# Nanobody mutants against the transcriptional regulator RipA

The starting design was a nanobody (VHH) that lay across helices and strands of RipA, an HTH-type transcriptional regulator from Nocardioidaceae. All structures were predicted, and the binding outcomes were computed from them rather than measured.

Target sequence: MTGRTPAALVTKHLVEPHARSIDWHVHRKHELLWGFAGVRTVETEGIAWTLPPTAGLWVPAGVRHAGFAGAGARHYFTLVDPVRFPGQWDRPVLVAMPPVVRELLLHLRDATLSDAEREDAERAAMSLVKPVAGTGIALPTPTDPRARVVSAGLVENPADRRTTEQWAAEVGLSGRTLDRLFAGQTGMTFARWRVQARVRAAILLLADGQTATAVAHQVGYQTASAFVRAFRQTTGTTPGAYVAALRDRSPA

Starting design: QLQLVESGGGLVQAGGSLRLSCTASGSAAFMGWFRQGPGKEREFVASIDVGNGTTYYADSVKGRFTISRDNAKNTLYLQMNSLKSEDTAVYYCAAISRGLRFDYRLHWGKGTRVTVSS

Folding the sequences together gives this model.
Amino acid sequence: MTGRTPAALVTKHLVEPHARSIDWHVHRKHELLWGFAGVRTVETEGIAWTLPPTAGLWVPAGVRHAGFAGAGARHYFTLVDPVRFPGQWDRPVLVAMPPVVRELLLHLRDATLSDAEREDAERAAMSLVKPVAGTGIALPTPTDPRARVVSAGLVENPADRRTTEQWAAEVGLSGRTLDRLFAGQTGMTFARWRVQARVRAAILLLADGQTATAVAHQVGYQTASAFVRAFRQTTGTTPGAYVAALRDRSPA
Amino acid sequence: QLQLVESGGGLVQAGGSLRLSCTASGSAAFMGWFRQGPGKEREFVASIDVGNGTTYYADSVKGRFTISRDNAKNTLYLQMNSLKSEDTAVYYCAAISRGLRFDYRLHWGKGTRVTVSS
């Protein structure tokens, strides 16, 4: 706190020396989670979020969330005053974290900024925070008990190669009904949801230090090219670029 | 690892009642019953969302079966009334636990047999 007016944006850096479960909680301020390195997940009601280092998650004030941080995980969080920045979203959204936004948020940690300098940087940072598709993983959980059982099975073993029909049979459904439940309750077909689940698992394995080649096999892809295609389609980046970004993330 | 132990199966006459139990070794977010009759595929019977208490029933058992849970004992119950020969099956408990990284994991019990006679 550097001026006579309290800061509207407060950024902190967390480094987790030990694996830690973060219980469900809520804040009075908006929270922007960004700069992820290591294994870190966030859960909001009905949705599991996994992020590459180049993305952020905006969690509006009053929205319950929980999480997990693996040993050595690190990230930034920025608390945003909802009175001065009411925000545009009433639900969690993935946002881009381009270098200009990251540097503005870090700049705002300078205690010597005048009130005018701080306010200008705060407005610039918030005006540049934009929703983005394909840079992280949102994995909605279906609500129907049969679809929920299938989704849990796929999260447990993302490499599972059962067809839609075979999974449906496990829970007494036709393949058509299973696909309809996933589409209606998660916003994506069963096939698309499975790709999301596999890529989420891949992100976690890469963040845990595994090689892209080993990860492809572990999440159910028979070829490296199929894995790279699915990963890029889902995240907007290649596995190689993701790993490079992890190695370039330093708390210095 | 979550362990599930079913009990309460047996032989019962049509029109009779039976109560199944499933005890979990730890917490679950979801618990439910599926069944598999002779020569049939496994089918959903009933479930409960542990967090908010919402129950679901297959159409074939609505009004006859009641699912409930004792939170203190981590035990799921299925009260089965007005039993029919079509209810003859092995009944499996299913649970979804929340893993350390908020990964949901699916667990199945070994099953308990229910036979409904004439």
């Amino acid at each position: 706190m550097t001026g006579r007016t309290p800061a509207a944006l407060v950024t902190k850096h967390l480094v987790e020396p030990h694996a830690r479960s973060i219980d469900w909680h809520v804040h009075r301020k908006h929270e922007l989670l960004w700069g992820f390195a290591g294994v870190r997940t966030v859960e909001t009601e009905g949705i599991a979020w996994t992020l590459p280092p180049t993305a952020g998650l905006w969690v509006p004030a009053g929205v319950r969330h929980a999480g997990f941080a693996g040993a050595g995980a690190r990230h930034y969080f920025t608390l945003v005053d909802p009175v001065r920045f009411p925000g545009q979203w009433d639900r969690p959204v993935l946002v881009a974290m381009p270098p200009v936004v990251r540097e503005l948020l870090l700049h705002l940690r300078d205690a010597t900024l005048s009130d005018a300098e701080r306010e200008d940087a705060e407005r610039a940072a918030m005006s540049l925070v934009k929703p983005v598709a394909g840079t992280g993983i949102a994995l909605p959980t279906p609500t129907d008990p049969r679809a929920r059982v299938v989704s849990a099975g796929l999260v447990e073993n993302p490499a599972d190669r059962r067809t839609t029909e075979q999974w449906a049979a496990e829970v007494g459904l036709s393949g058509r009904t299973l696909d309809r439940l996933f589409a209606g309750q998660t916003g994506m077909t069963f096939a698309r949801w499975r790709v999301q689940a596999r890529v989420r698992a891949a992100i976690l394995l890469l963040a845990d230090g595994q090689t892209a080649t080993a990860v492809a096999h572990q999440v159910g892809y028979q070829t490296a090219s199929a894995f790279v295609r699915a990963f890029r389609q889902t995240t907007g980046t290649t596995p190689g670029a993701y790993v490079a970004a992890l190695r370039d993330r330093s708390p210095a | 690892q979550l362990q599930l132990v079913e009990s309460g199966g047996g032989l019962v006459q049509a029109g009779g009642s039976l109560r199944l139990s499933c005890t979990a070794s730890g917490s679950a977010a979801f618990m439910g019953w599926f069944r598999q009759g002779p020569g049939k595929e496994r089918e959903f019977v009933a479930s409960i969302d542990v967090g908010n208490g919402t129950t679901y029933y297959a159409d074939s058992v609505k009004g006859r079966f009641t699912i409930s849970r004792d939170n203190a004992k981590n035990t799921l119950y299925l009260q089965m009334n007005s039993l029919k020969s079509e209810d003859t099956a092995v009944y499996y408990c299913a649970a979804i636990s929340r893993g350390l990284r908020f990964d949901y994991r699916l667990h199945w019990g070994k099953g308990t047999r229910v036979t409904v006679s004439s």

Numbering is sequential along each chain and follows no antibody scheme. Binder Phe30, Phe34, Phe44, Tyr56, Ile96 and Leu106 covered a helical patch around target Pro145, Val149 and Ala152, while binder Asp49 paired with target Arg148. The binder's CDR3 loop reached target strand residues Glu43 and Ala66 to Phe68, as well as target Arg200 on a helix.

Each mutant was made from, and compared with, the best design at that point, called the reference.

## Arg98→Thr/Leu100→Tyr

With Arg98→Thr/Leu100→Tyr, the nanobody was predicted to bind far less readily. Binder Arg98 had formed a salt bridge with target Glu43, and binder Leu100 had rested against target Phe68. The mutant could not be placed reliably and was dropped. Neutral threonine cannot replace a charge pair, which may explain the loss, although the bulkier tyrosine could also have contributed.

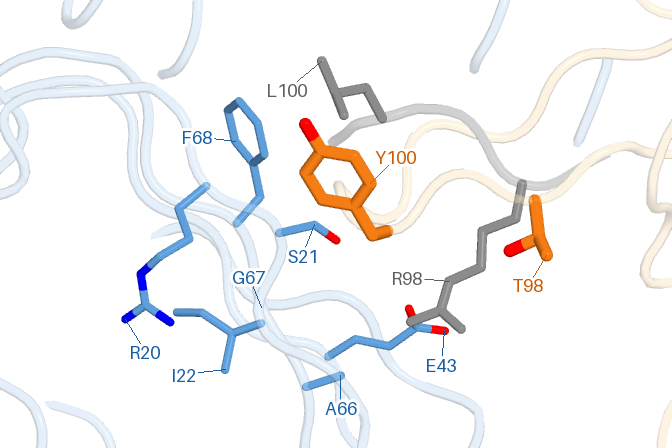
Arg98→Thr/Leu100→Tyr laid onto the reference pose near target Glu43 and Phe68, with old side chains gray, new ones orange and target residues blue. The close-ups each come from a single predicted structure, whose polar contacts are dashed; a bond that most other predictions lack is treated as absent in the text.

## Asp103→Glu

When Asp103→Glu was introduced, predicted binding improved, and the mutant became the reference. Binder Asp103 had made a salt bridge with target Arg200, whereas the longer glutamate only grazed target Val155. Meanwhile, binder Arg101 gained a backbone hydrogen bond with target Arg200, and binder Phe102 gained packing against target Thr41 and Val42. Giving up the charge pair may have let the loop settle more favorably.

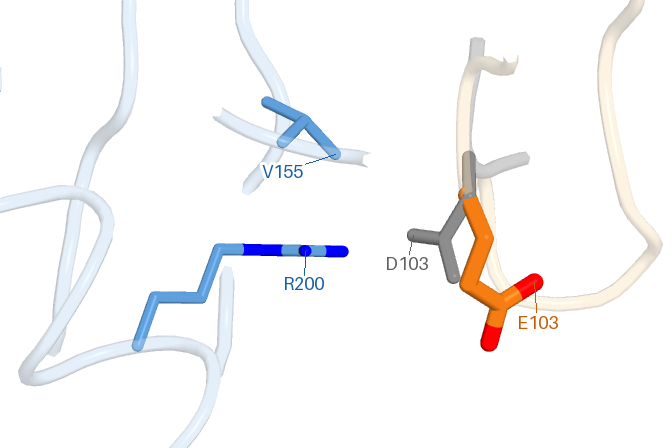
Asp103→Glu with target Val155 and Arg200.

## Tyr104→Arg

Versus the reference, Tyr104→Arg was predicted to be a much weaker binder. Binder Tyr104 had hydrogen-bonded to target Glu43. Arginine could in principle pair with that acid, yet the mutant had no dependable pose and was set aside. The position probably needed the shape of the ring or the placement of its hydroxyl more than an opposite charge.

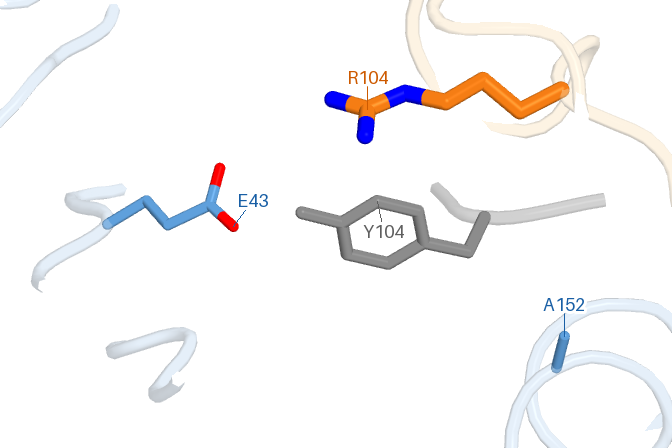
Tyr104→Arg overlaid on the reference pose, with target Glu43 and Ala152.

## Asp49→Trp/Arg105→Asn

There was reason to expect that Asp49→Trp/Arg105→Asn made binding far weaker. Binder Asp49 had been salt-bridged to target Arg148, and binder Arg105 had lain against target Glu156. The mutant's position on the target was uncertain, and the reference stood. Each mutation removed a charge complementary to its target neighbor, so either could have been responsible.

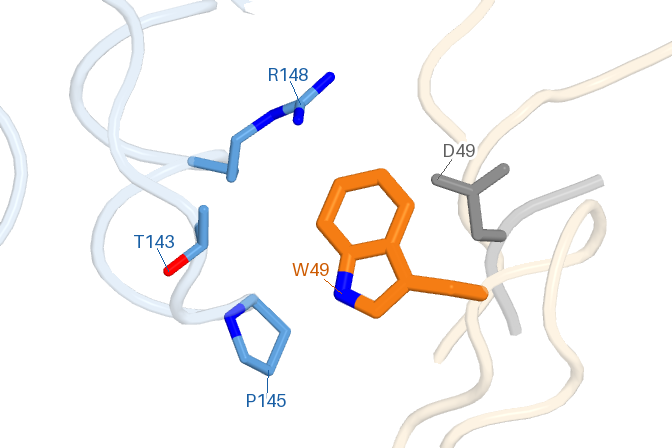
Asp49→Trp with target Thr143, Pro145 and Arg148.

## Phe30→Tyr

Applying Phe30→Tyr sent predicted binding sharply down. Binder Phe30 had nestled against target Pro145, Arg148 and Val149, but tyrosine gave no convincing complex, so phenylalanine stayed. The only addition was a hydroxyl, which suggests that this largely nonpolar site lacked either room or a hydrogen-bond partner for it.

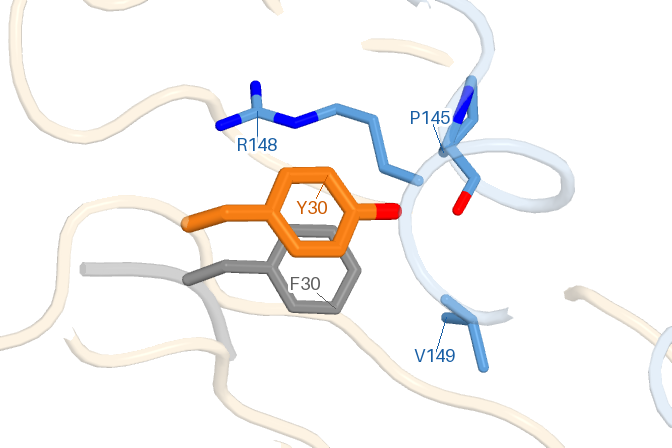
Phe30→Tyr with target Pro145, Arg148 and Val149.

## Ala29→Val/Asp49→Arg/Arg105→Asp

Carrying Ala29→Val/Asp49→Arg/Arg105→Asp, the nanobody was expected to bind much less readily. Binder Ala29 had only brushed target Arg148, the salt-bridge partner of binder Asp49, while binder Arg105 had touched target Glu156. No trustworthy pose emerged, and the mutant was dropped. Both charge reversals would put like charges together, making repulsion plausible, though the individual effects were not separated.

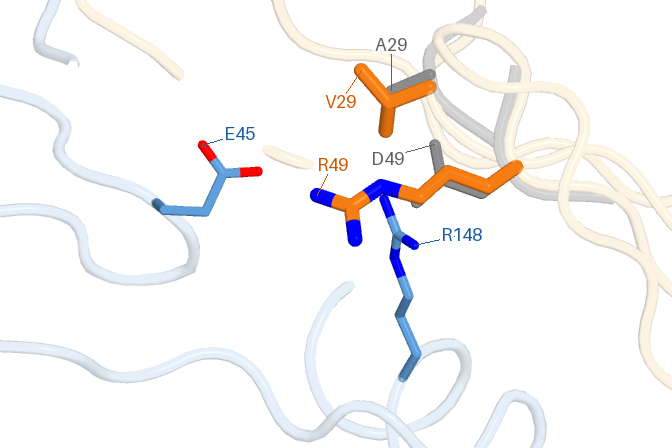
Ala29→Val/Asp49→Arg laid onto the reference pose, with target Glu45 and Arg148.

## Tyr56→Phe/Arg98→Lys

When Tyr56→Phe/Arg98→Lys was introduced, computed binding improved, and both mutations were carried forward. Binder Phe56 packed against target Pro145 as tyrosine had, and binder Lys98 kept the salt bridge to target Glu43. The ring and the positive charge were preserved, but these unchanged contacts did not explain the gain.

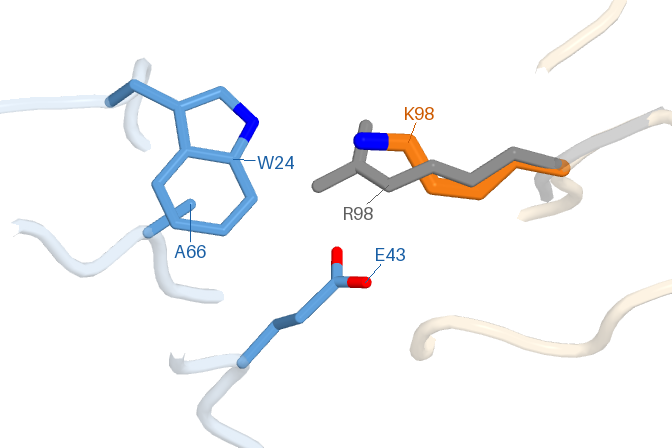
Arg98→Lys with target Trp24, Glu43 and Ala66.

## Asp49→Glu

Versus the reference, Asp49→Glu was predicted to be about as good a binder. Binder Glu49 retained the salt bridge with target Arg148 and added packing against it. The site appeared to accept an acid of either length, and the reference was left unchanged.

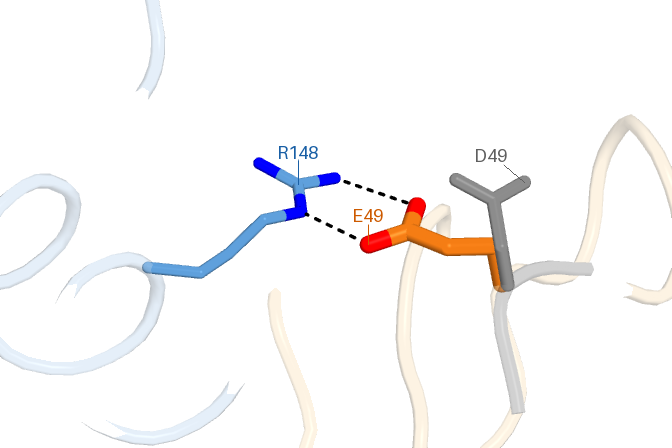
Asp49→Glu with target Arg148.

## Thr55→Ile/Phe56→Tyr

Thr55→Ile/Phe56→Tyr was expected to make binding neither appreciably stronger nor weaker, and was not adopted. Binder position 55 had no consistent target contact with either side chain. Binder Tyr56 kept the ring against target Pro145 and added a hydrogen bond to the backbone of target Thr143. That bond may only have repaid the cost of taking the hydroxyl out of water.

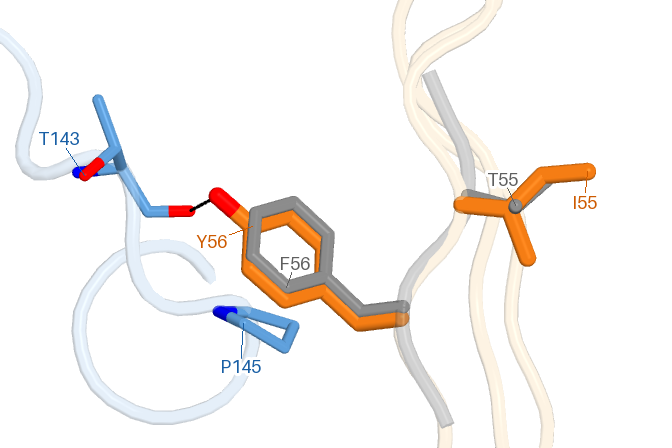
Thr55→Ile/Phe56→Tyr with target Thr143 and Pro145.

## Ser47→Val/Arg105→Asn

With Ser47→Val/Arg105→Asn applied, modelled binding fell steeply. Binder Ser47 had lightly touched target Pro145, and binder Arg105 had leaned on target Glu156. The mutant had no well-defined placement and was discarded. Branched valine might have crowded the interface, or the shorter, neutral asparagine might have been a poorer partner for the acid.

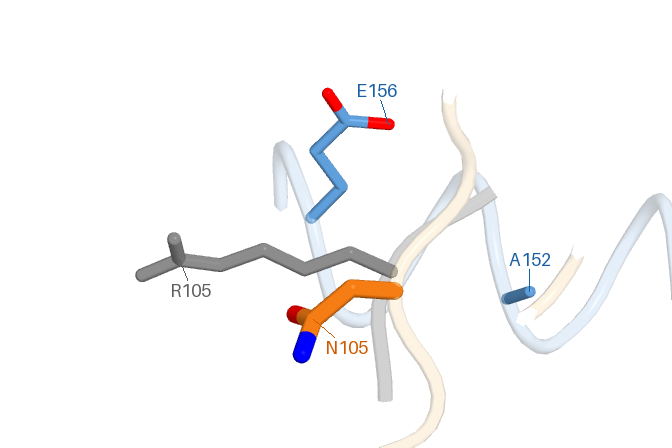
Arg105→Asn with target Ala152 and Glu156.

## Ala28→Thr/Asp49→Glu/Lys98→Arg

With Ala28→Thr/Asp49→Glu/Lys98→Arg, the nanobody was predicted to bind more readily, and it became the reference. Binder position 28 made no lasting target contact before or after. Binder Glu49 and Arg98 kept the salt bridges to target Arg148 and Glu43, respectively, and the glutamate also packed against its partner.

Elsewhere, binder Phe102 gained packing against target Phe68, as did binder Tyr104 against target Glu43. Binder Leu106 exchanged a backbone hydrogen bond with target Glu156 for one to the backbone of target Ala152. CDR3 may have seated more closely, but no single mutation could be credited, and Asp49→Glu alone had been neutral.

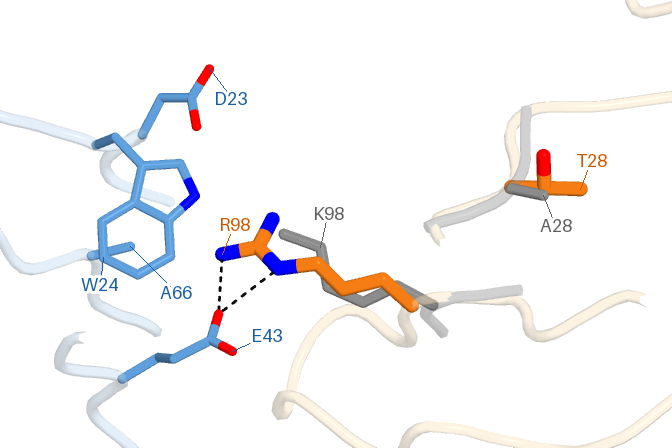
Ala28→Thr/Lys98→Arg with target Asp23, Trp24, Glu43 and Ala66.

## Phe56→His/Ile96→Leu

When Phe56→His/Ile96→Leu was introduced, predicted binding declined greatly, and neither mutation was kept. Binder His56 still met target Pro145, and binder Leu96 still met target Arg148 and Ala152. However, binder Leu106 lost its packing and backbone hydrogen bond with target Ala152, and binder Arg101 lost contact with target Thr41. The more polar ring or the altered branching may have disturbed the fit of CDR3.

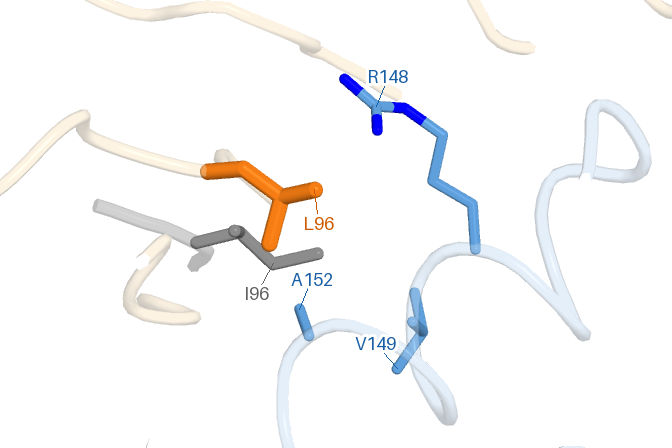
Ile96→Leu with target Arg148, Val149 and Ala152.

## Arg101→Lys

Versus the reference, Arg101→Lys was computed to be a far weaker binder. Binder Arg101 had packed against target Thr41, Phe68 and Leu204, with a backbone hydrogen bond to target Arg200 and a salt bridge to target Asp208. Lysine retained only the contact with target Phe68, and binder Phe102 came away from target Val42, Ala66 and Gly67.

New contacts elsewhere, including a hydrogen bond from binder Asn52 to target Glu45, did not compensate, so arginine stayed. Its broad, flat guanidinium group probably anchored the loop in a way that charge alone could not.

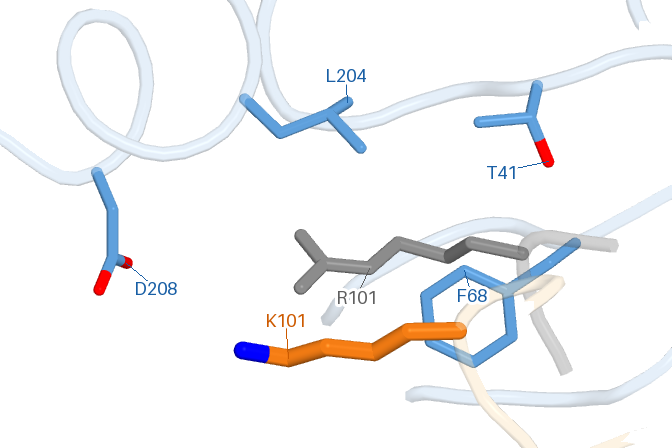
Arg101→Lys with target Thr41, Phe68, Leu204 and Asp208.

## Arg105→Asn

There was reason to expect that Arg105→Asn made binding much weaker, and it was not retained. Binder Asn105 still touched target Glu156 but lacked the arginine's hydrogen bond to the backbone of target Val155. Binder Leu106 regained a backbone hydrogen bond with target Glu156, while binder Arg101 lost contacts with target Thr41, Arg200 and Leu204.

The long, basic side chain at binder position 105 seemed to brace the loop. This mutation might therefore account for much of the loss in both double mutants containing it, leaving the effects of Asp49→Trp and Ser47→Val unresolved.

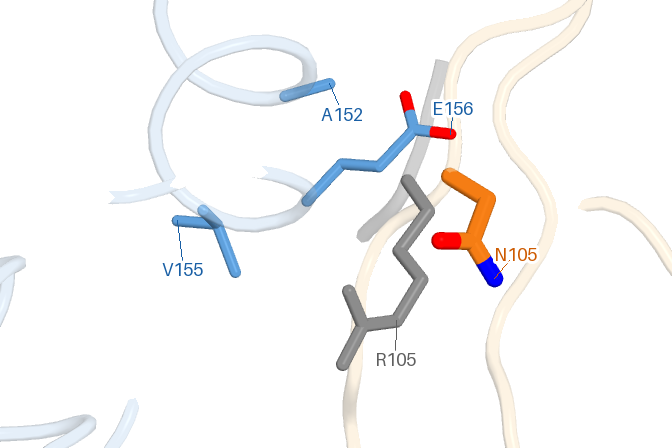
Arg105→Asn with target Ala152, Val155 and Glu156.

## Ala28→Thr/Asp49→Glu/Tyr56→Phe/Asp103→Glu

The best design overall differed from the start by Ala28→Thr/Asp49→Glu/Tyr56→Phe/Asp103→Glu. It was predicted to bind far better than the start, with a confidently modelled interface.

Final design: QLQLVESGGGLVQAGGSLRLSCTASGSTAFMGWFRQGPGKEREFVASIEVGNGTTFYADSVKGRFTISRDNAKNTLYLQMNSLKSEDTAVYYCAAISRGLRFEYRLHWGKGTRVTVSS

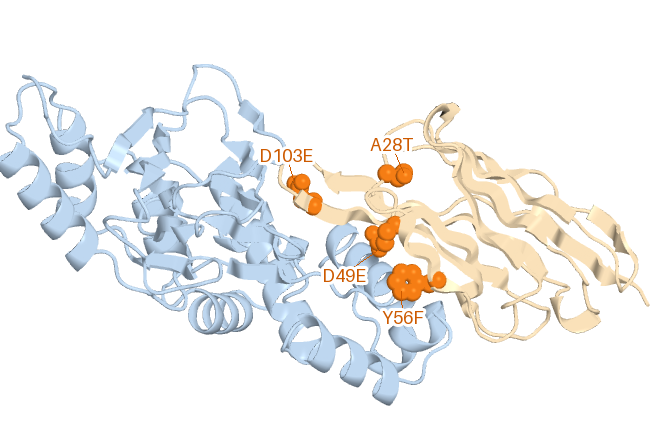
The final complex, with the target pale blue, the binder pale orange and side chains that differ from the start as orange spheres.

## What the predictions favored

On the target's helical patch from Pro145 to Ala152, the predictions favored nonpolar cover from binder Phe30, Phe34, Phe44, Ile96 and Leu106, with phenylalanine or tyrosine at binder position 56. Target Arg148 was best matched by either acid at binder position 49, and target Glu43 by binder Tyr104 together with arginine or lysine at position 98.

Elsewhere in CDR3, they favored binder Phe102 against the target strands, arginine at binder position 101 reaching target Asp208, and arginine at binder position 105 beside target Val155 and Glu156. Glutamate was preferred to aspartate at binder position 103, even at the cost of a salt bridge.

The single binder mutations to avoid were Phe30→Tyr, Arg101→Lys, Tyr104→Arg and Arg105→Asn. The predictions also disfavored Phe56→His/Ile96→Leu and the combinations that removed or reversed the charge at binder position 49 or 98.